# Reshaping a minibinder for a MarR family regulator

The starting design is a 92-residue minibinder that sets two helices and its N-terminal loop against a largely helical target, a MarR family DNA-binding transcriptional regulator from Pseudonocardiaceae.

Target sequence: MLHQDSDRLAEEIGAVRRELLSEFMLSVVRRAGDLQLIHVATLYVLDTGRAPTVKDLADHVGRSVSATSRMVEQLVARGFVGRREDTEDRRAKRVHLTDEGREFLRGFERSRAEAQLGLMAYLSEEDQRIVARSTTLLAEAARRYRDEHRATAGEEQA

Starting binder: MFFDAEVRPNIKNLKEVKKAIKELIKEAKELKKELKKYGQEELADFAENIIDFLEEPLENNSKGDFKALLWVYGIARSLADFLREVLEKLKK

Computed backbone of the complex, before any changes:
Amino acid sequence: MLHQDSDRLAEEIGAVRRELLSEFMLSVVRRAGDLQLIHVATLYVLDTGRAPTVKDLADHVGRSVSATSRMVEQLVARGFVGRREDTEDRRAKRVHLTDEGREFLRGFERSRAEAQLGLMAYLSEEDQRIVARSTTLLAEAARRYRDEHRATAGEEQA
Amino acid sequence: MFFDAEVRPNIKNLKEVKKAIKELIKEAKELKKELKKYGQEELADFAENIIDFLEEPLENNSKGDFKALLWVYGIARSLADFLREVLEKLKK
Repeated sequence: MLHQDSDRLAEEIGAVRRELLSEFMLSVVRRAGDLQLIHVATLYVLDTGRAPTVKDLADHVGRSVSATSRMVEQLVARGFVGRREDTEDRRAKRVHLTDEGREFLRGFERSRAEAQLGLMAYLSEEDQRIVARSTTLLAEAARRYRDEHRATAGEEQA
Repeated sequence: MFFDAEVRPNIKNLKEVKKAIKELIKEAKELKKELKKYGQEELADFAENIIDFLEEPLENNSKGDFKALLWVYGIARSLADFLREVLEKLKK
């Protein structure tokens, strides 16, 4: 690849990424609806697979237990979060992400994909097919990269 | 993800992160004002969300530890940077 072509391509990649990031952030604003930033951020904390107590969650998000409890109630009312008693300590209630909450978060990933598809609508059908194929090729390359580096990391001991 | 902290100024302790948060609140209020000026009501409302996100840990006299406040600051810093970029494009 010629140096000048590589530099130009890198600039174009960066510009597209920047545009997609902007559209993604706008979709977060719009998709959140009447949810506040603390609600969305809390859902991502819960998406880690942990089921913290309200106290643990309050410590993590830097808020009082009472404020966190009210925020959790709002998320429960929306169906995004559930509470359950700890089987080992019934006084401790733990907060977990529901399937609906997980799906809400996955909607942001779909919104990123939709933003890219929206940009493609400005291309001819022929050029859309070219972009779709290039996207598939990059996804294949990414899988090979992960497989190659995971195997190497797993084999190195020192 | 998009909530991961970006590279930040060297913030070493609770006093420094509280100062950074206070400065970011001032910045977010100015962003809200300017976004309204350019007709961006939806983004201005988002700036208000950033302000609320930052103010509550400071105002409740909570004993939020350094790690919690740094987490709050990192998220808000990234989102404010996004709003500033949008605003600068509108000015051109």

The binder's loop rests on target residues around Y44. Its helix 2 runs past the target's V29, L37 and R63, while its helix 3 meets M25, L37 and a patch around V45 and V61. Every structure and effect reported here comes from computer prediction, and none is measured. Each mutant is compared with the parent, meaning the best design up to that point, and all swaps are in the binder.

## Along helix 2

The binder's E42 lies against the target's V29. In deciding what to keep, should we expect weaker binding from E to D at position 42?

No, it should bind about as well as the parent, which stays in place. The shorter D42 only grazes V29, while the binder's M1 picks up target Y44 and its F53 picks up target A41. Close contact between this acid and V29 seems dispensable.

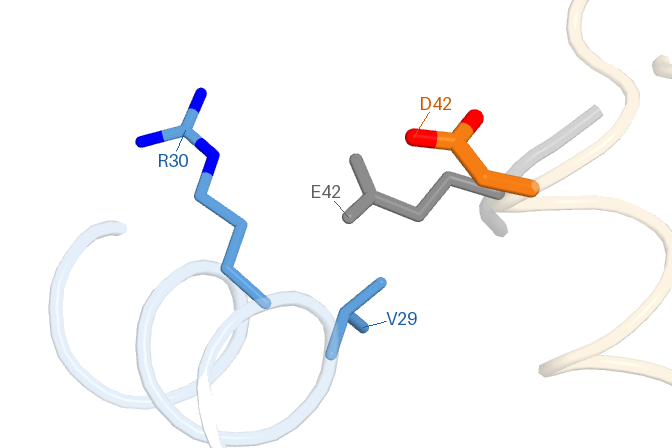
E to D at position 42 near target V29 and R30, with the old side chain in gray, the new one in orange and target residues in blue. Only one of the repeated predictions is pictured each time, with dashes for its possible hydrogen bonds; the text counts only contacts that most of the models share.

Further along the helix, P57 sits against the target's R63. Is binding tighter or looser after P to R at position 57?

Much looser, by prediction, and the swap is dropped. The mutant cannot be placed reliably on the target, so there are no new contacts to read. A long, positive side chain beside the positive R63 could bring both crowding and repulsion.

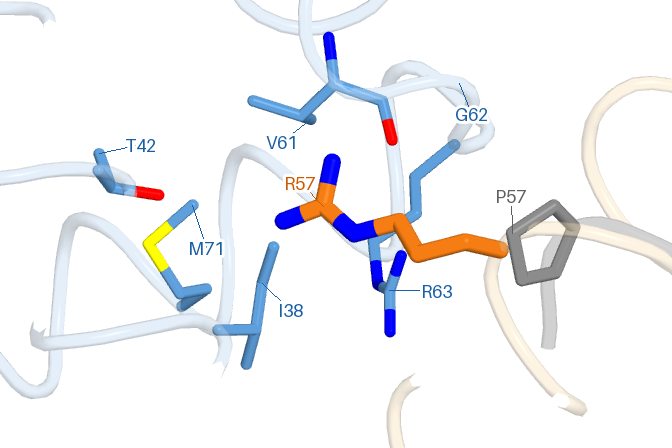
P to R at position 57, laid onto the parent's pose, with target I38, V61, G62 and R63.

The binder's I50 just brushes the target's L37. How does I to Y at position 50 change affinity?

It probably lowers it sharply, and no dependable complex emerges. Since the isoleucine makes so little contact, a likely explanation is that the bulky ring does not fit, either against the target or within the binder's own fold.

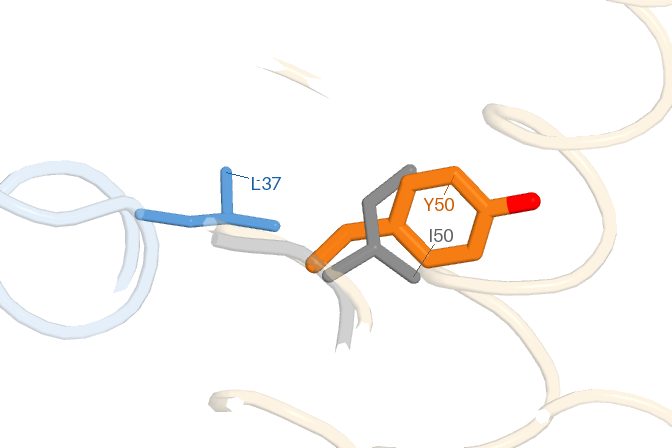
I to Y at position 50, beside target L37.

The binder's F46 leans on target V29, P57 on R63, and W71 on A41, V45, H60 and V61. Is binding preserved, improved or reduced following F to L at position 46, P to L at position 57 and W to F at position 71?

Greatly reduced, in the prediction, with no trustworthy binding arrangement. Shrinking two aromatic side chains may leave gaps, and replacing proline may reshape the helix, but this mutant cannot separate those effects.

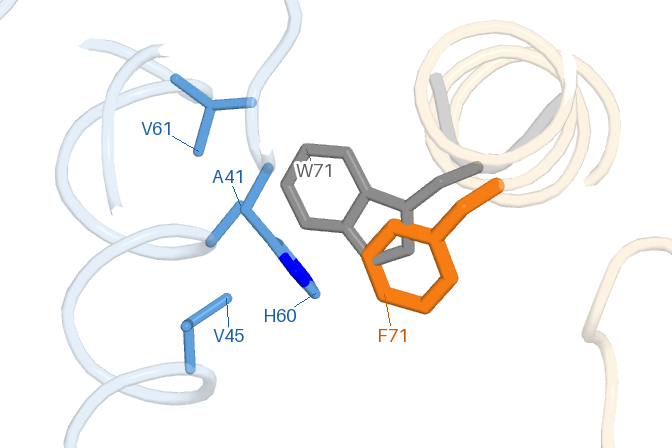
W to F at position 71, laid onto the parent's pose, with target A41, V45, H60 and V61.

Back at I50 and its light contact with target L37, does I to V at position 50 give a firmer hold?

Seemingly not; the predicted grip stays similar, and the parent is kept. V50 skims L37 much as isoleucine does. This position appears to accept a slightly smaller branched side chain far more readily than a large ring.

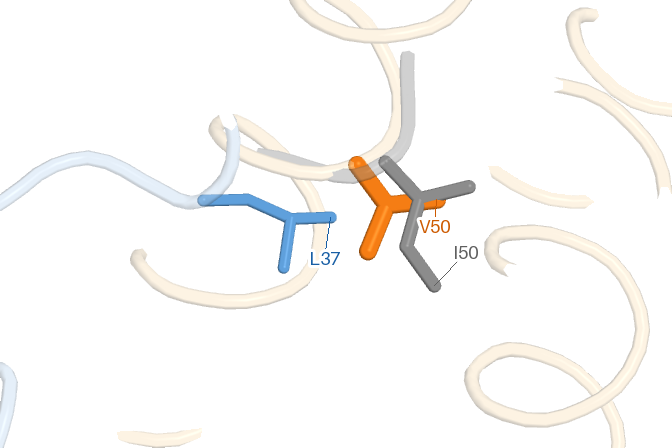
I to V at position 50, beside target L37.

## Helix 3 and the surrounding scaffold

Near I50 and its neighbour, target L37, the binder's L79 covers target M25 and L37, and F82 also meets M25. Should I to R at position 50, L to E at position 79 and F to R at position 82 together weaken binding?

Yes, the mutant is expected to be far worse than the parent, and its position on the target becomes uncertain. Burying charges against methionine and leucine is usually costly because they must shed water. That is a plausible cause, though no single swap can be blamed.

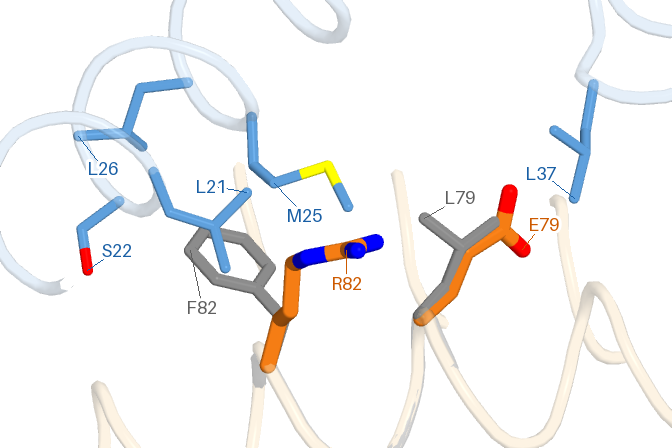
F to R at position 82 and L to E at position 79, laid onto the parent's pose, with target L21, S22, M25, L26 and L37.

The binder's W71 spreads its ring across target A41, V45, H60 and V61. Tighter or looser after W to N at position 71?

Far looser, as modelled, with no convincing complex. Asparagine is small and polar, so it presumably leaves this mostly nonpolar patch uncovered.

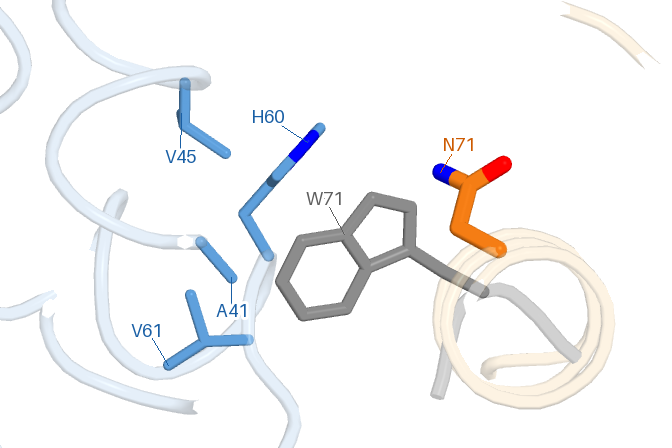
W to N at position 71, with target A41, V45, H60 and V61.

Y38, in the binder's helix 1, has no consistent contact with the target. What does Y to F at position 38 do to affinity?

It probably leaves it unchanged, and the swap is not carried forward. F38 also stays clear of the target, so removing the hydroxyl likely costs the interface nothing.

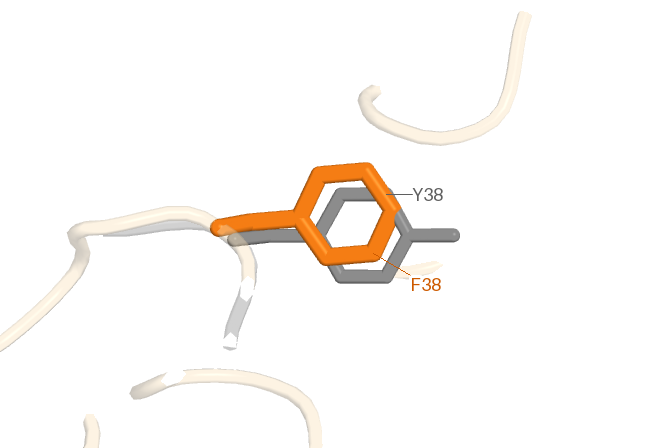
Y to F at position 38, with no target residue close enough to be drawn.

## The N-terminal loop and nearby contacts

The binder's F3 nestles among target L37, V40, A41 and Y44. Its N49 meets Q36 and hydrogen-bonds to the backbone of L37, while its F53 lies on L37 and I38 and makes a backbone hydrogen bond with R63. Is binding preserved, improved or reduced by F to K at position 3, N to L at position 49 and F to L at position 53?

Predicted binding is severely reduced, and the mutant finds no reliable seat. Lysine brings charge to a greasy site, leucine cannot make asparagine's side-chain hydrogen bond, and position 53 loses its ring. Any or all of these could be responsible.

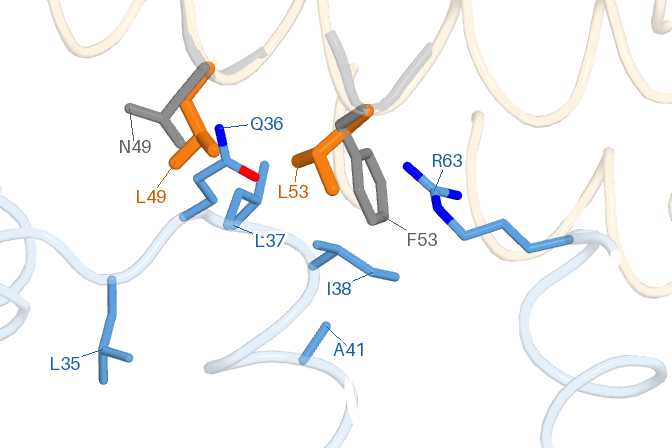
N to L at position 49 and F to L at position 53, laid onto the parent's pose, with target Q36, L37, I38, A41 and R63.

The binder's F2 rests against target F24 and Y44. Does F to Y at position 2 hold the target more tightly?

Seemingly not; the computed grip is similar, so the parent stands. Y2 keeps no regular contact with the target, which suggests that the original contacts contribute little.

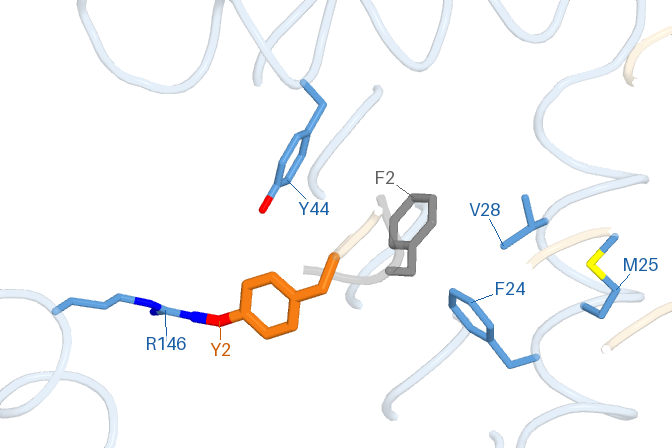
F to Y at position 2, with target F24, M25, V28 and Y44.

F to L at position 2 removes the ring from that same spot by target F24 and Y44. Should this mutant bind worse than the parent?

No, it should bind about the same, and the parent again stays. L2 lightly brushes target F24 and M25, and the binder's F53 gains target A41. Position 2 looks forgiving, perhaps because it is so near the flexible end of the chain.

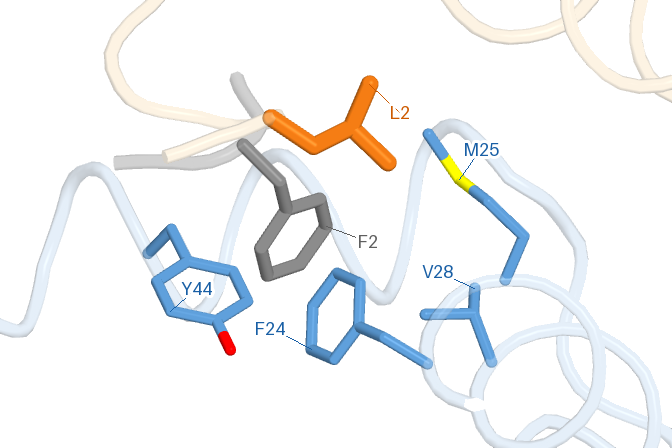
F to L at position 2, with target F24, M25, V28 and Y44.

## The nonpolar face of helices 2 and 3

The binder's F46 presses against target V29. Tighter or looser with I in place of F at position 46?

Looser, the prediction says, so phenylalanine stays. I46 still meets V29, and the binder's F2 even gains target M25, so the contacts do not explain the loss. The flat ring may simply fill this space better than a branched chain.

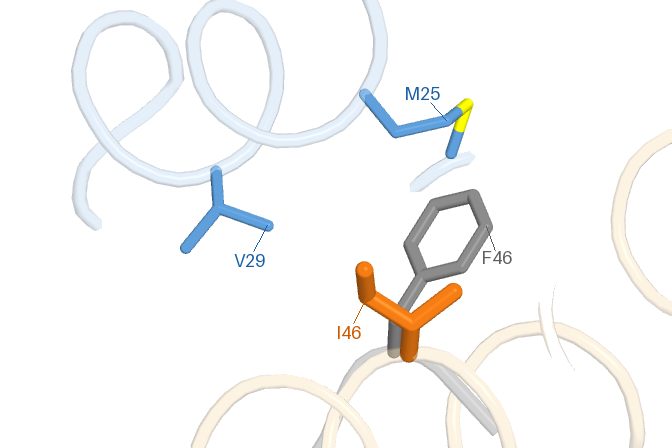
F to I at position 46, with target M25 and V29.

Returning to W71, on target A41, V45, H60 and V61, how does W to M at position 71 change affinity?

It probably lowers it a great deal, leaving no credible complex. Methionine is nonpolar, so greasiness alone does not seem sufficient. Together with the asparagine result, this points to a need for tryptophan's broad, rigid ring.

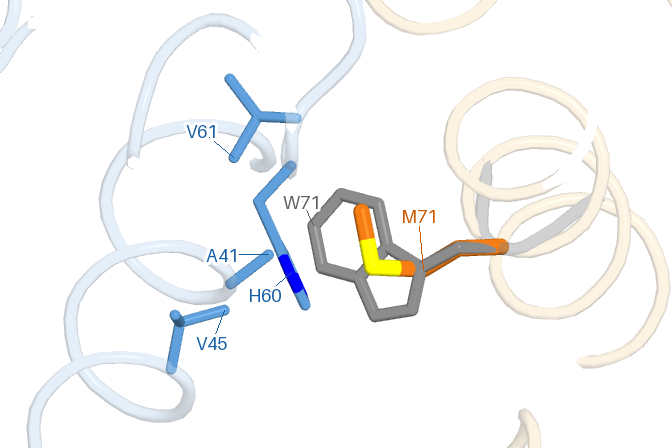
W to M at position 71, with target A41, V45, H60 and V61.

The binder's L79 spans target M25 and L37. Is binding preserved, improved or reduced following L to V at position 79?

Preserved, as far as the prediction goes, and the parent is retained. V79 reaches both residues, and the binder's I75 now meets L37 too. Leucine's full length appears unnecessary here.

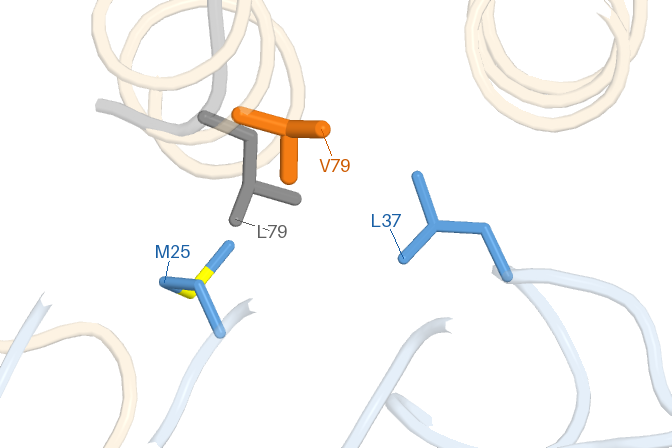
L to V at position 79, with target M25 and L37.

One turn further on, the binder's F82 lies against target M25. Does the mutant with F to Y at position 82 hold on more tightly?

Seemingly yes; it is predicted to bind better and becomes the parent. Y82 keeps M25 and adds target L21. Elsewhere, the binder's E42 gains target L26, L43 gains M25 and F53 gains A41. No hydrogen bond from the new hydroxyl to the target is seen, so the benefit may come from a snugger fit along this target helix.

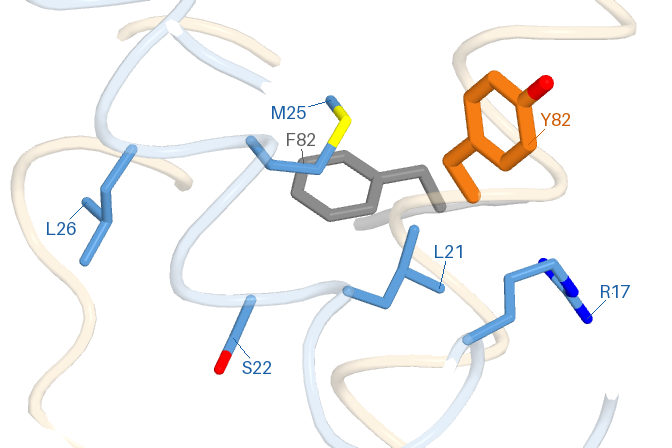
F to Y at position 82, with target R17, L21, S22, M25 and L26.

## Around the rim of the interface

In the new parent, the binder's K63 is in a loop with no lasting target contact, V72 grazes target V61 and R63, and L79 now rests on L37 alone. Should K to P at position 63, V to R at position 72 and L to N at position 79 make binding worse?

No, this mutant should bind better, and all three swaps pass into the next parent. R72 hydrogen-bonds to the backbone of target V61 and G62, despite lying near the like charge of target R63. P63 stays off the target, and N79 only skims M25 and L37. The binder's F2 gains target M25 and its F3 gains V28 and F108, while F53 loses A41 and its hydrogen bond with R63.

The arginine's hydrogen bonds are an appealing explanation, and proline might stiffen the loop, but none of these swaps is tested alone.

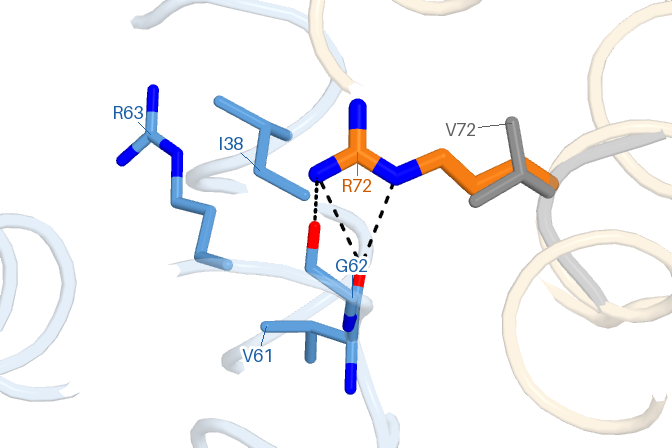
V to R at position 72, with target I38, V61, G62 and R63.

The binder's F3 now sits among target V28, L37, V40, Y44 and F108. Its N49 hydrogen-bonds to Q36 and the backbone of L37, and its K89 forms a salt bridge with E19. Tighter or looser after F to Y at position 3, N to Q at position 49 and K to L at position 89?

Neither, really, in the prediction, so the parent is kept. Y3 has the same neighbours, and Q49 retains the hydrogen bond to L37 but not the one to Q36. L89 trades the salt bridge for contact with target R18, and the binder's F2 leaves target F24. Preserving the ring and the backbone bond may be enough, although opposing effects could also cancel.

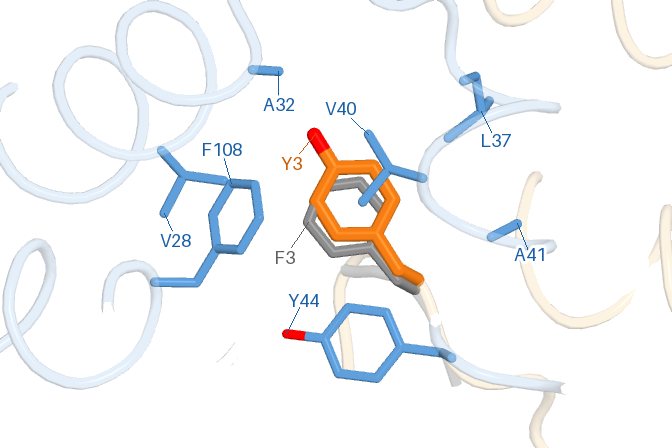
F to Y at position 3, with target V28, L37, V40, Y44 and F108.

## The resulting interface

The best design carries K to P at position 63, V to R at position 72, L to N at position 79 and F to Y at position 82. It is predicted to bind far better than the starting design, with a confidently modelled interface.

Final binder: MFFDAEVRPNIKNLKEVKKAIKELIKEAKELKKELKKYGQEELADFAENIIDFLEEPLENNSPGDFKALLWRYGIARSNADYLREVLEKLKK

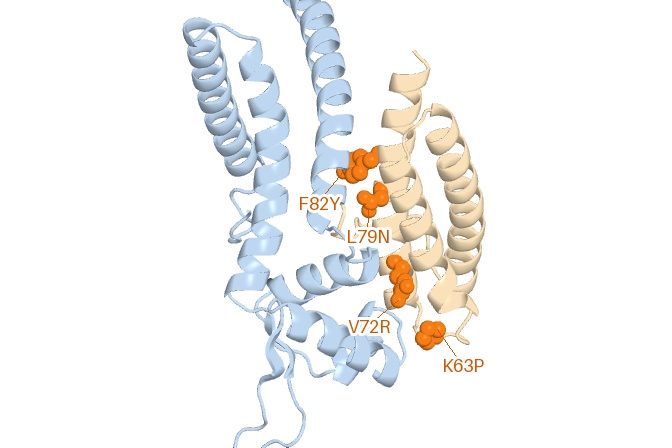
The whole final complex, with the target in pale blue, the binder in pale orange and the side chains that differ from the start as orange spheres.

The predictions favor aromatic side chains on this target's nonpolar patches. The clearest cases are the binder's tryptophan at 71 over target A41, V45, H60 and V61, phenylalanine at 46 on M25 and V29, and tyrosine at 82 on L21 and M25. Rings at binder positions 3 and 53 also cover the area around target L37, though neither is tested alone.

Polar side chains complete the modelled interface. The binder's N49 and R72 hydrogen-bond to the target's backbone, and its E42, E56, E85 and K89 pair with target R30, R63, R17 and E19, respectively. Their individual worth is uncertain. Binder positions 2, 38 and 42 tolerate the modest swaps tried, and position 79 accepts valine or, alongside other swaps, asparagine.

The predictions argue against shrinking the binder's W71 or F46, putting a bulky ring at position 50, or replacing P57 with arginine beside target R63. Combinations that bring charges onto the nonpolar surface around target M25 and L37 are also best avoided.